# Designing an antibody against the endoribonuclease YbeY

The site on bacterial YbeY posed a mixed chemical problem. A helix bearing charged, polar and hydrophobic side chains lay beside strands with a similar mixture, so a binder had to cover nonpolar surface while accommodating charges of both signs.

Target sequence: MKLVIQNVSGQRLPGKTSAILNKIFNKFFSKKLKEITVRFVSDRQMIELNGQFKNKKYSTDVLAFDSGDIAVCIDAAKRQCRELKHSLRRELLHLAVHGLLHIEGMSDDTEKKRELMNIKTEKLLDASASR

Starting antibody Fv: VH: QVQLTESGPGLVAPSQSLSITCTVSGFSLTDYGVHWVRQPPGKGLEWLVVIRGAGIIGYNSALKSRLSISKDNSKSQVFLKMNSLQTDDTAMYYCARDPFEDYWGQGTTLTVSS VL: DIELTQSPATLSVTPGDSVSLSCRASQSVNKNLHWYQQKSHESPRLLIKYATSLESGIPSRFSGSGSGTDFTLSINSVETEDFGMYFCQQLGLRSATFGGGTKLEIK

Structure prediction before any mutation:
């Protein structure tokens, strides 16, 4: 099992983002696929993916694919971290872990399931002793 | 104007490698990707590979061990390499824009013959 | 791997006829099924995306339907410029498959 982290957004990640995500992956997420890729993208890149695979004409914050690919939108994370009043790093990690849980088989297709996924995501972030 | 143009060697001996280039204009390779598709004479279309604007690559599983794709965004070029050519690799080779395959090049013919 | 089976292989019609072309997938592709036209000695052209969405610049006599495994391309009142090959395609994040094609020819 291998985690690949790529940033193709043209924007800098907050420091230690990749290191913390590697810790979380290695500790909690190494079972289903031979390779998991977390790719940080821009709004433009996310609009393309969301349009092509979900038939939606707008950006979103995270997409997860059965191939083991997770796309996390930095621009969406910037907007959301302001609204949620936490750091950009925390939001990016939250979205990436959310995608990992989706690949592990958890769903968020109802409000209740989405809340449960959010609770588990926050627990994993807190359990890594990172902030 | 969106344009894609393939260029390649035309004729190659069996067991050699193919290198073909797709040169694009009217769009950026950071925003859009490129597919390679081939068509043997008188036959249907066979998808080979995609490199997407976000850097995601997908290969035809039957050909994956022989294929590689790369790009140079600053030169607006996408490069296809195929190793261990055989006569049944003879085909028209197209590049086409991702997402979907909404714009196509005119194609370049590859003949694999001893 | 997903296989796409197109039928019929050849369809002979007179201009003005209405026709339907079938594409069947070996497993569900939801709505990620697209249709292309290829005229003799030309590159393929995208007609329909997402099973039903007509591409810009394509005449309204073309329409698509279906979801899951069974898909149809319909041409209402075939015109002489419509003769050629028609291919369906499944397109995933890291994979794609074309069907074998249907030849639409003049009767």
């Amino acid at each position: 099992m291998k985690l690949v982290i790529q940033n193709v957004s043209g924007q800098r990640l907050p420091g230690k983002t990749s290191a913390i995500l590697n810790k979380i992956f290695n500790k909690f997420f190494s079972k289903k696929l031979k390779e998991i890729t977390v790719r940080f993208v821009s709004d433009r890149q996310m609009i393309e993916l969301n349009g092509q695979f979900k038939n939606k004409k707008y950006s979103t914050d995270v997409l997860a694919f059965d191939s083991g690919d997770i796309a996390v939108c930095i621009d969406a994370a910037k907007r959301q971290c302001r609204e949620l009043k936490h750091s950009l790093r925390r939001e990016l990690l939250h979205l990436a872990v959310h995608g990992l849980l989706h690949i592990e088989g958890m769903s968020d297709d109802t409000e209740k399931k989405r809340e449960l996924m959010n609770i588990k995501t926050e627990k994993l972030l807190d359990a890594s002793a990172s902030r | 104007q969106v344009q894609l143009t393939e260029s390649g060697p035309g004729l190659v001996a069996p067991s050699q490698s193919l290198s073909i280039t797709c040169t694009v204009s009217g769009f950026s390779l950071t925003d859009y990707g490129v597919h390679w598709v081939r068509q043997p004479p008188g036959k249907g279309l066979e998808w080979l590979v995609v490199i997407r604007g976000a850097g995601i690559i997908g290969y035809n599983s039957a050909l994956k061990s022989r294929l590689s794709i790369s790009k140079d965004n600053s030169k607006s070029q996408v490069f296809l390499k195929m190793n261990s050519l055989q006569t049944d690799d003879t085909a028209m080779y197209y590049c086409a824009r991702d997402p979907f395959e909404d714009y196509w090049g005119q194609g370049t013919t590859l003949t694999v013959s001893s | 791997d997903i296989e796409l089976t197109q039928s019929p292989a050849t369809l002979s019609v007179t201009p003005g006829d209405s026709v339907s072309l079938s594409c069947r997938a070996s497993q569900s592709v939801n709505k990620n099924l697209h249709w292309y036209q290829q005229k003799s000695h030309e590159s393929p052209r995208l007609l329909i995306k997402y099973a039903t969405s007509l591409e810009s610049g394509i005449p309204s006599r073309f329409s698509g339907s279906g979801s899951g495994t069974d898909f149809t391309l319909s041409i209402n009142s075939v015109e002489t410029e419509d003769f050629g090959m028609y291919f369906c395609q499944q397109l995933g994040l890291r994979s794609a498959t074309f069907g074998g094609g249907t030849k639409l020819e003049i009767k």

All structures here were modelled, and effects on binding were judged from those models rather than measured. Numbering is sequential along each chain. Binder residues are marked HC (heavy chain) or LC (light chain), and unmarked residues belong to the target. Each design was built on the reference, the best design up to that point.

## Design 1: HC I56W and LC Y50E

HC Ile56, in CDR-H2, packed against Arg39. LC Tyr50, in CDR-L2, hydrogen-bonded to the backbone of Gly51, Gln52 and Phe53 and lay against Gln52 and Asn55. The variant was predicted to lose affinity and was dropped. It had no reliable pose, so neither the added bulk nor the new charge could be blamed.

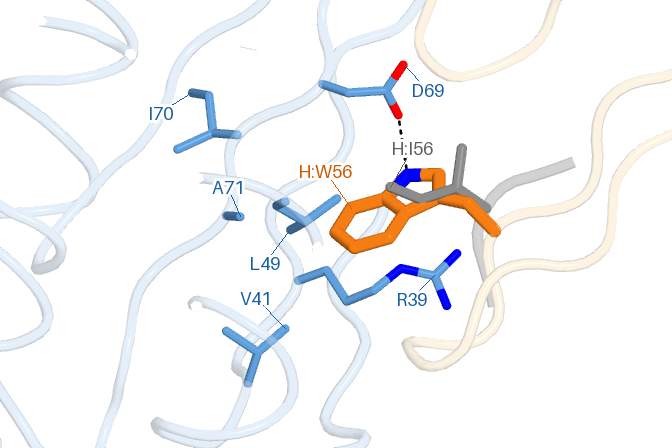
HC I56W near Arg39, Leu49 and Asp69, with the old side chain gray, the new one orange and target residues blue. In every panel, a dashed line is a polar contact in that particular model; the text goes by what most predictions agree on, which may be fewer bonds.

## Design 2: LC Y50F

This mutation removed only the hydroxyl of LC Tyr50, its link to the target backbone. In the prediction, the variant performed on par with the reference, which stayed in place. LC Phe50 lost the hydrogen bonds but still packed against Gln52 and Asn55, suggesting that the hydroxyl had contributed little.

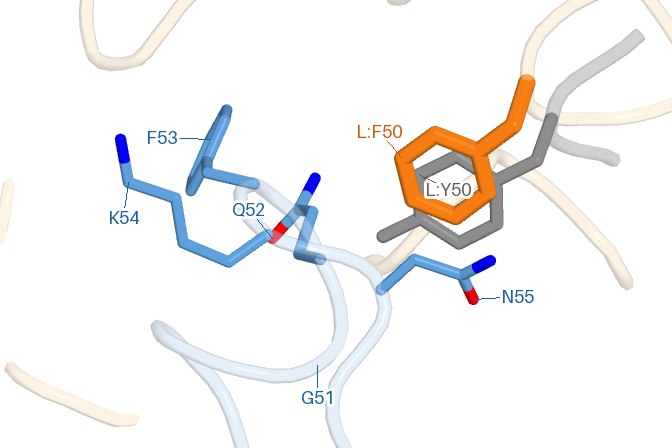
LC Y50F beside Gly51, Gln52, Phe53 and Asn55.

## Design 3: HC T30S/LC L93Y

HC Thr30, in CDR-H1, grazed Gln45, while LC Leu93, in CDR-L3, rested on Phe53, Phe65 and Asp69. The pair produced much weaker predicted binding and was discarded. No dependable pose emerged. Tyrosine was the more drastic substitution, but its effect was not isolated.

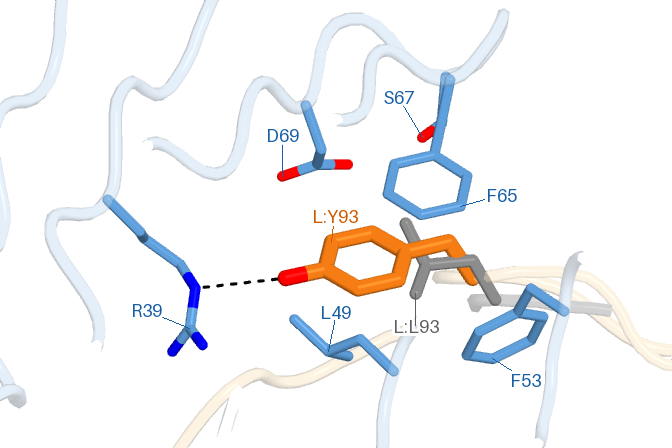
LC L93Y among Leu49, Phe53, Phe65 and Asp69.

## Design 4: HC Y32I/D98M

HC Tyr32, in CDR-H1, only brushed Glu48. HC Asp98, in CDR-H3, hydrogen-bonded to Gln52 and sat near the negative charge of Glu48. The models flagged a large affinity gain, and this design became the reference.

HC Ile32 remained peripheral, and HC Met98 made a backbone hydrogen bond to Gln52. Glu48 gained one from HC Gly53 while losing its packing with HC Pro99. Relief of repulsion between carboxylates was a plausible cause, although the mutations were not tested separately.

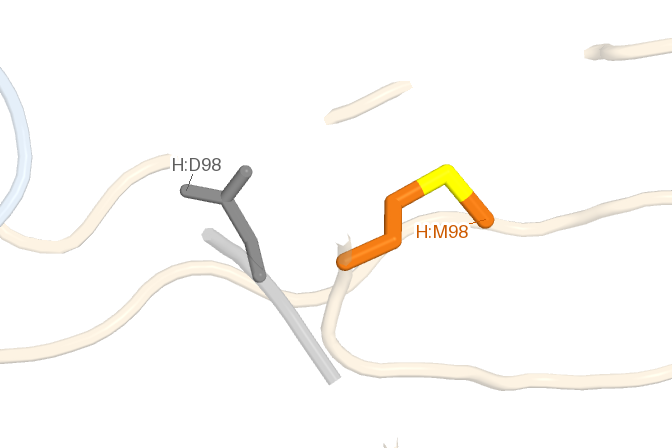
HC D98M, with the old binder laid onto the new pose and no target residue close enough to be drawn.

## Design 5: LC Y50Q/L93Y

LC Tyr50 now bonded to the Gly51 backbone and packed against Gln52 and Asn55, while LC Leu93 still covered Phe53, Phe65 and Asp69. The computed verdict was a large loss of affinity, and the reference stood.

LC Gln50 only skimmed Asn50. LC Tyr93 reached Arg39 and Leu49 but left Phe53. Either the missing ring at LC 50 or a poorer fit at LC 93 could have been responsible.

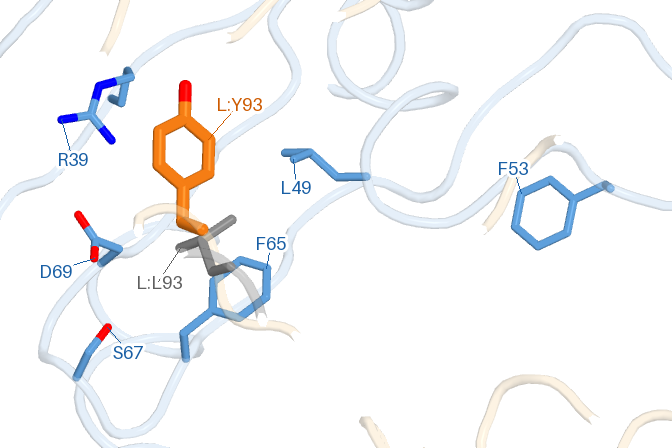
LC L93Y with Arg39, Leu49, Phe53, Phe65 and Asp69.

## Design 6: HC F100D

HC Phe100, in CDR-H3, lay against Gly51 and Lys57. The variant was predicted to gain affinity and became the reference.

HC Asp100 made only glancing contact with Gly51 and Gln52. Elsewhere, HC Ile56 gained packing on Leu49, and LC Tyr50 lost it on Asn55. No salt bridge to Lys57 appeared, and the contacts did not clearly explain the gain.

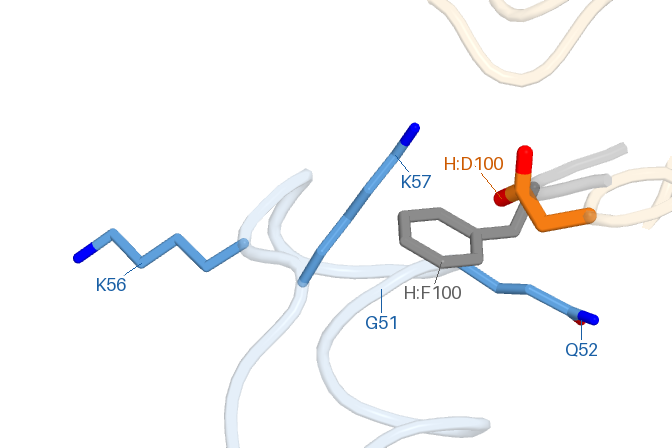
HC F100D near Gly51, Gln52, Lys56 and Lys57.

## Design 7: HC G33H/LC N32L

HC Gly33, in CDR-H1, made a backbone hydrogen bond to Glu48, and LC Asn32, in CDR-L1, lightly touched Gln52 and Phe53. The modelled variant performed far worse than the reference and was set aside. Its pose was uncertain. Histidine may have crowded a place where glycine allowed close approach, but the leucine could also have mattered.

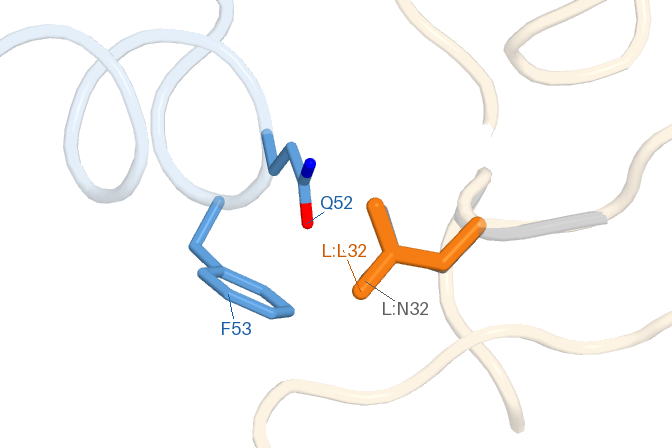
LC N32L beside Gln52 and Phe53, with the variant laid onto the earlier design's pose.

## Design 8: HC R52W/D100L

HC Arg52, in CDR-H2, formed a salt bridge with Glu48, hydrogen-bonded to Gln52 and packed against Phe53. HC Asp100 grazed Gly51 and Gln52. Together the mutations gave tighter predicted binding, making this the reference.

HC Trp52 lay across Glu48, Gln52 and Phe53. HC Leu100 packed against Gly51 and Gln52, adding a backbone hydrogen bond to the latter. Polar side chains have nonpolar stems, and covering these may have outweighed the lost salt bridge. The credit belonged to the pair.

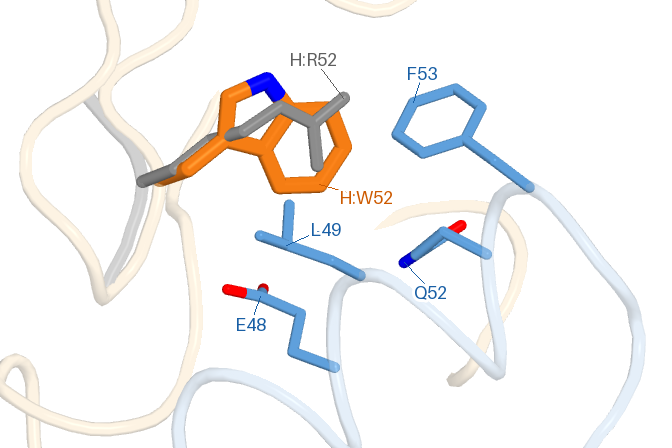
HC R52W against Glu48, Leu49, Gln52 and Phe53.

## Design 9: LC L93T

LC Leu93, still resting on Phe53, Phe65 and Asp69, was changed alone. The models signalled a large affinity loss, so leucine stayed.

LC Thr93 hydrogen-bonded to the Leu49 backbone but kept only Phe65 as a packing partner. HC Met98 and HC Leu100 also lost their bonds to Gln52. The shorter, more polar side chain probably fitted this aromatic patch less well than leucine.

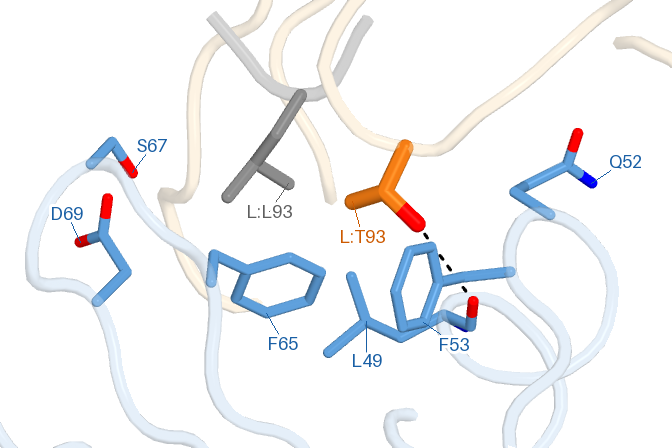
LC L93T among Leu49, Phe53, Phe65 and Asp69.

## Design 10: HC I32D/P99L

HC Ile32 brushed Glu48, and HC Pro99, in CDR-H3, brushed Gln52. The prediction pointed to far lower affinity, and both mutations were dropped.

HC Asp32 placed a negative charge near Glu48, HC Leu99 stayed marginal, and HC Leu100 lost its bond to Gln52. Repulsion was the likeliest explanation, consistent with Design 4, though a change in the loop could not be excluded.

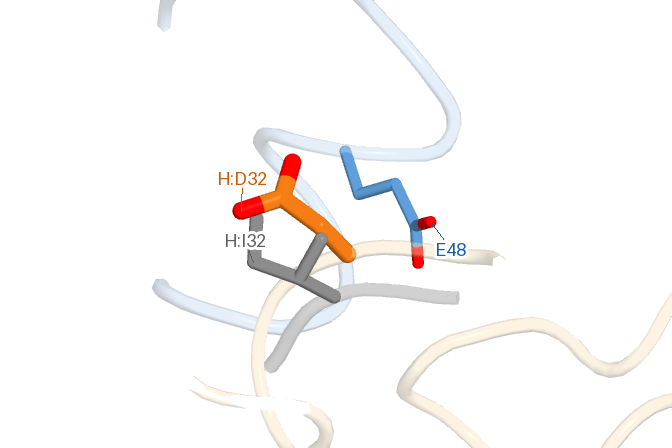
HC I32D beside Glu48.

## Design 11: LC Y50L/R94N

LC Tyr50 bonded to the Gln52 backbone. LC Arg94, in CDR-L3, formed a salt bridge with Asp69 while lying near the like-charged Arg39. The variant was expected to lose affinity and was not kept.

LC Leu50 packed against Asn55, LC Asn94 hydrogen-bonded to Ser67, and HC Leu100 lost its bond to Gln52. Giving up the salt bridge, the ring or both may have cost more than was gained by easing repulsion.

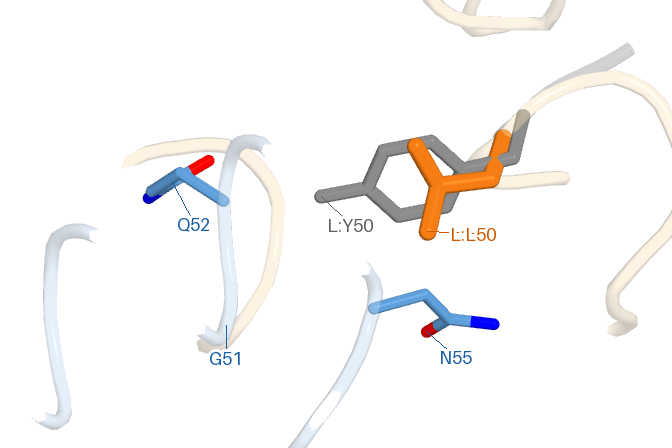
LC Y50L near Gly51, Gln52 and Asn55.

## Design 12: HC W52M

HC Trp52 spanned Glu48, Gln52 and Phe53. With methionine, the design performed worse than the reference in the prediction, so tryptophan remained.

HC Met52 touched Glu48 and Leu49 but neither Gln52 nor Phe53. Gln52 also lost its contacts with HC Met98 and HC Leu100, while gaining LC Leu91. A broad ring apparently covered this helix better than a thin, flexible chain.

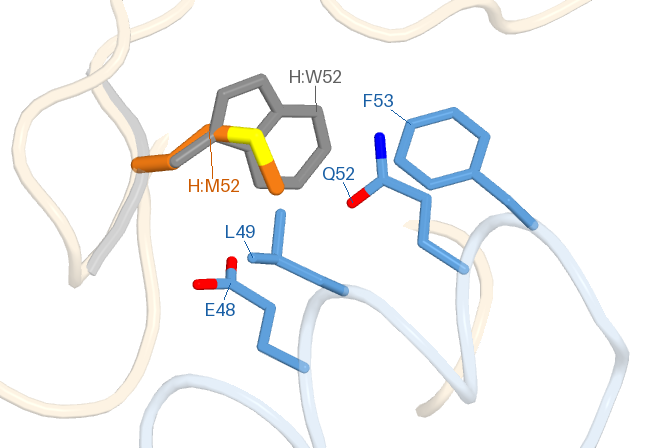
HC W52M with Glu48, Leu49, Gln52 and Phe53.

## Design 13: HC P99T

HC Pro99 had only a light contact with Gln52. The mutation left predicted binding essentially unaltered, and the reference was retained.

HC Thr99 hydrogen-bonded to Glu48 and Gln52 and packed against Glu48. However, HC Met98 and HC Leu100 lost their hold on Gln52. One set of contacts seemed to have been traded for another of similar worth.

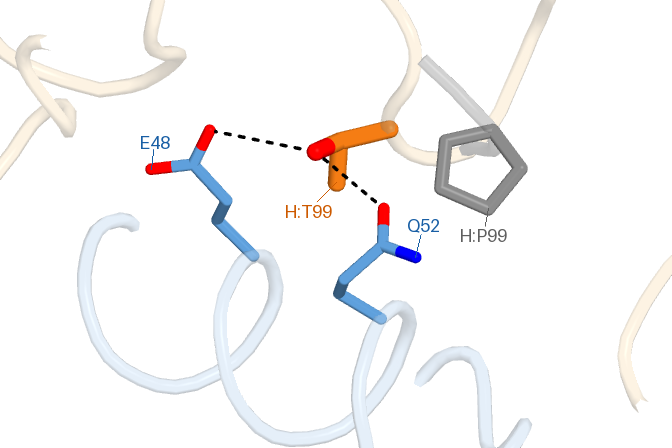
HC P99T near Glu48 and Gln52, with the old binder laid onto the new pose.

## Design 14: HC I56M/LC S95K

HC Ile56 packed against Arg39, whereas LC Ser95, in CDR-L3, had no stable target contact. The models flagged an affinity loss, and the pair was discarded.

HC Met56 reached both Arg39 and Leu49, LC Lys95 found no steady partner, and HC Ala54 gained a backbone hydrogen bond to Arg39. These contacts did not account for the decline.

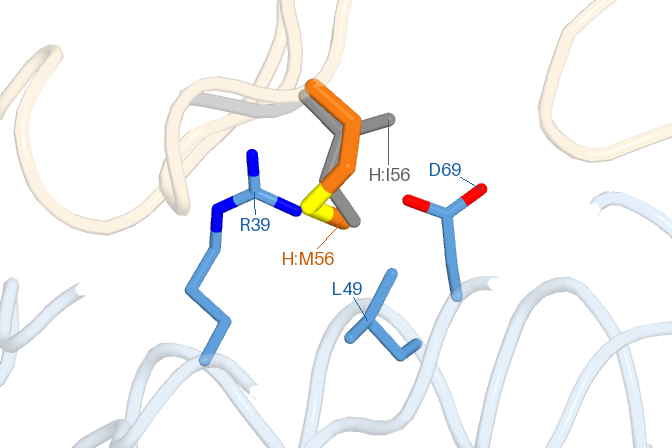
HC I56M near Arg39, Leu49 and Asp69.

## Design 15: LC Y50R/L93F

LC Tyr50 bonded to the Gln52 backbone, and LC Leu93 covered Phe53, Phe65 and Asp69. The computed result was much lower affinity, leaving the reference unchanged.

LC Arg50 bonded to the Phe53 backbone and packed along Phe53, Lys54 and Asn55. LC Phe93 kept leucine's partners and added Leu49, while HC Thr30 lost a backbone bond to Gln45. More contact did not ensure a better fit. Perhaps the rigid ring suited LC 93 poorly, or the arginine was unwelcome near Lys54.

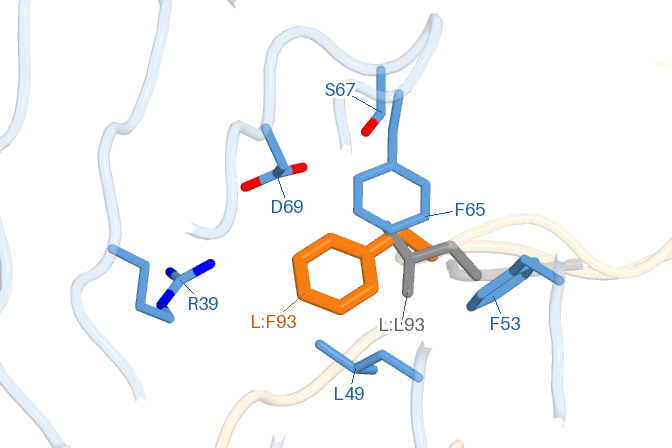
LC L93F among Arg39, Leu49, Phe53, Phe65 and Asp69.

## What this target wants from a binder

Design 8 was the best overall, with a confidently modelled interface and far better predicted binding than the start. It carried HC Y32I/R52W/D98M/F100L and an unchanged light chain.

Final sequence: VH: QVQLTESGPGLVAPSQSLSITCTVSGFSLTDIGVHWVRQPPGKGLEWLVVIWGAGIIGYNSALKSRLSISKDNSKSQVFLKMNSLQTDDTAMYYCARMPLEDYWGQGTTLTVSS VL: DIELTQSPATLSVTPGDSVSLSCRASQSVNKNLHWYQQKSHESPRLLIKYATSLESGIPSRFSGSGSGTDFTLSINSVETEDFGMYFCQQLGLRSATFGGGTKLEIK

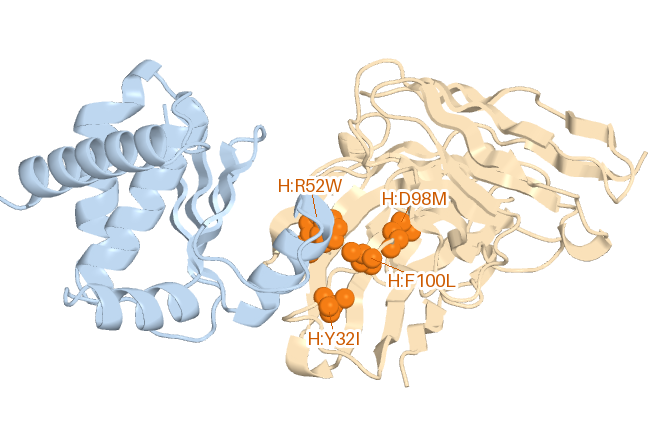
The final complex, with the target pale blue, the binder pale orange and side chains that differ from the start as orange spheres.

On the helix, the predictions favored a broad aromatic at HC 52 over Glu48, Gln52 and Phe53, accompanied by leucine at HC 100 and uncharged residues at HC 32 and HC 98. HC Gly33 and HC Gly53 held Glu48 through backbone hydrogen bonds.

On the patch formed by Phe53 and Phe65, they favored leucine at LC 93, since every design with a smaller or aromatic replacement fared much worse. The preferred design also kept HC Ile56 against Arg39 and salt bridges from HC Asp31 to Arg44 and from LC Arg94 to Asp69, though none was tested alone. LC 50 appeared to prefer an aromatic ring, with the hydroxyl optional, and HC 99 accepted proline or threonine.

The predictions argued against acidic side chains near Glu48, more tentatively against bulk at HC 33, and against trading well-fitted packing for an extra hydrogen bond.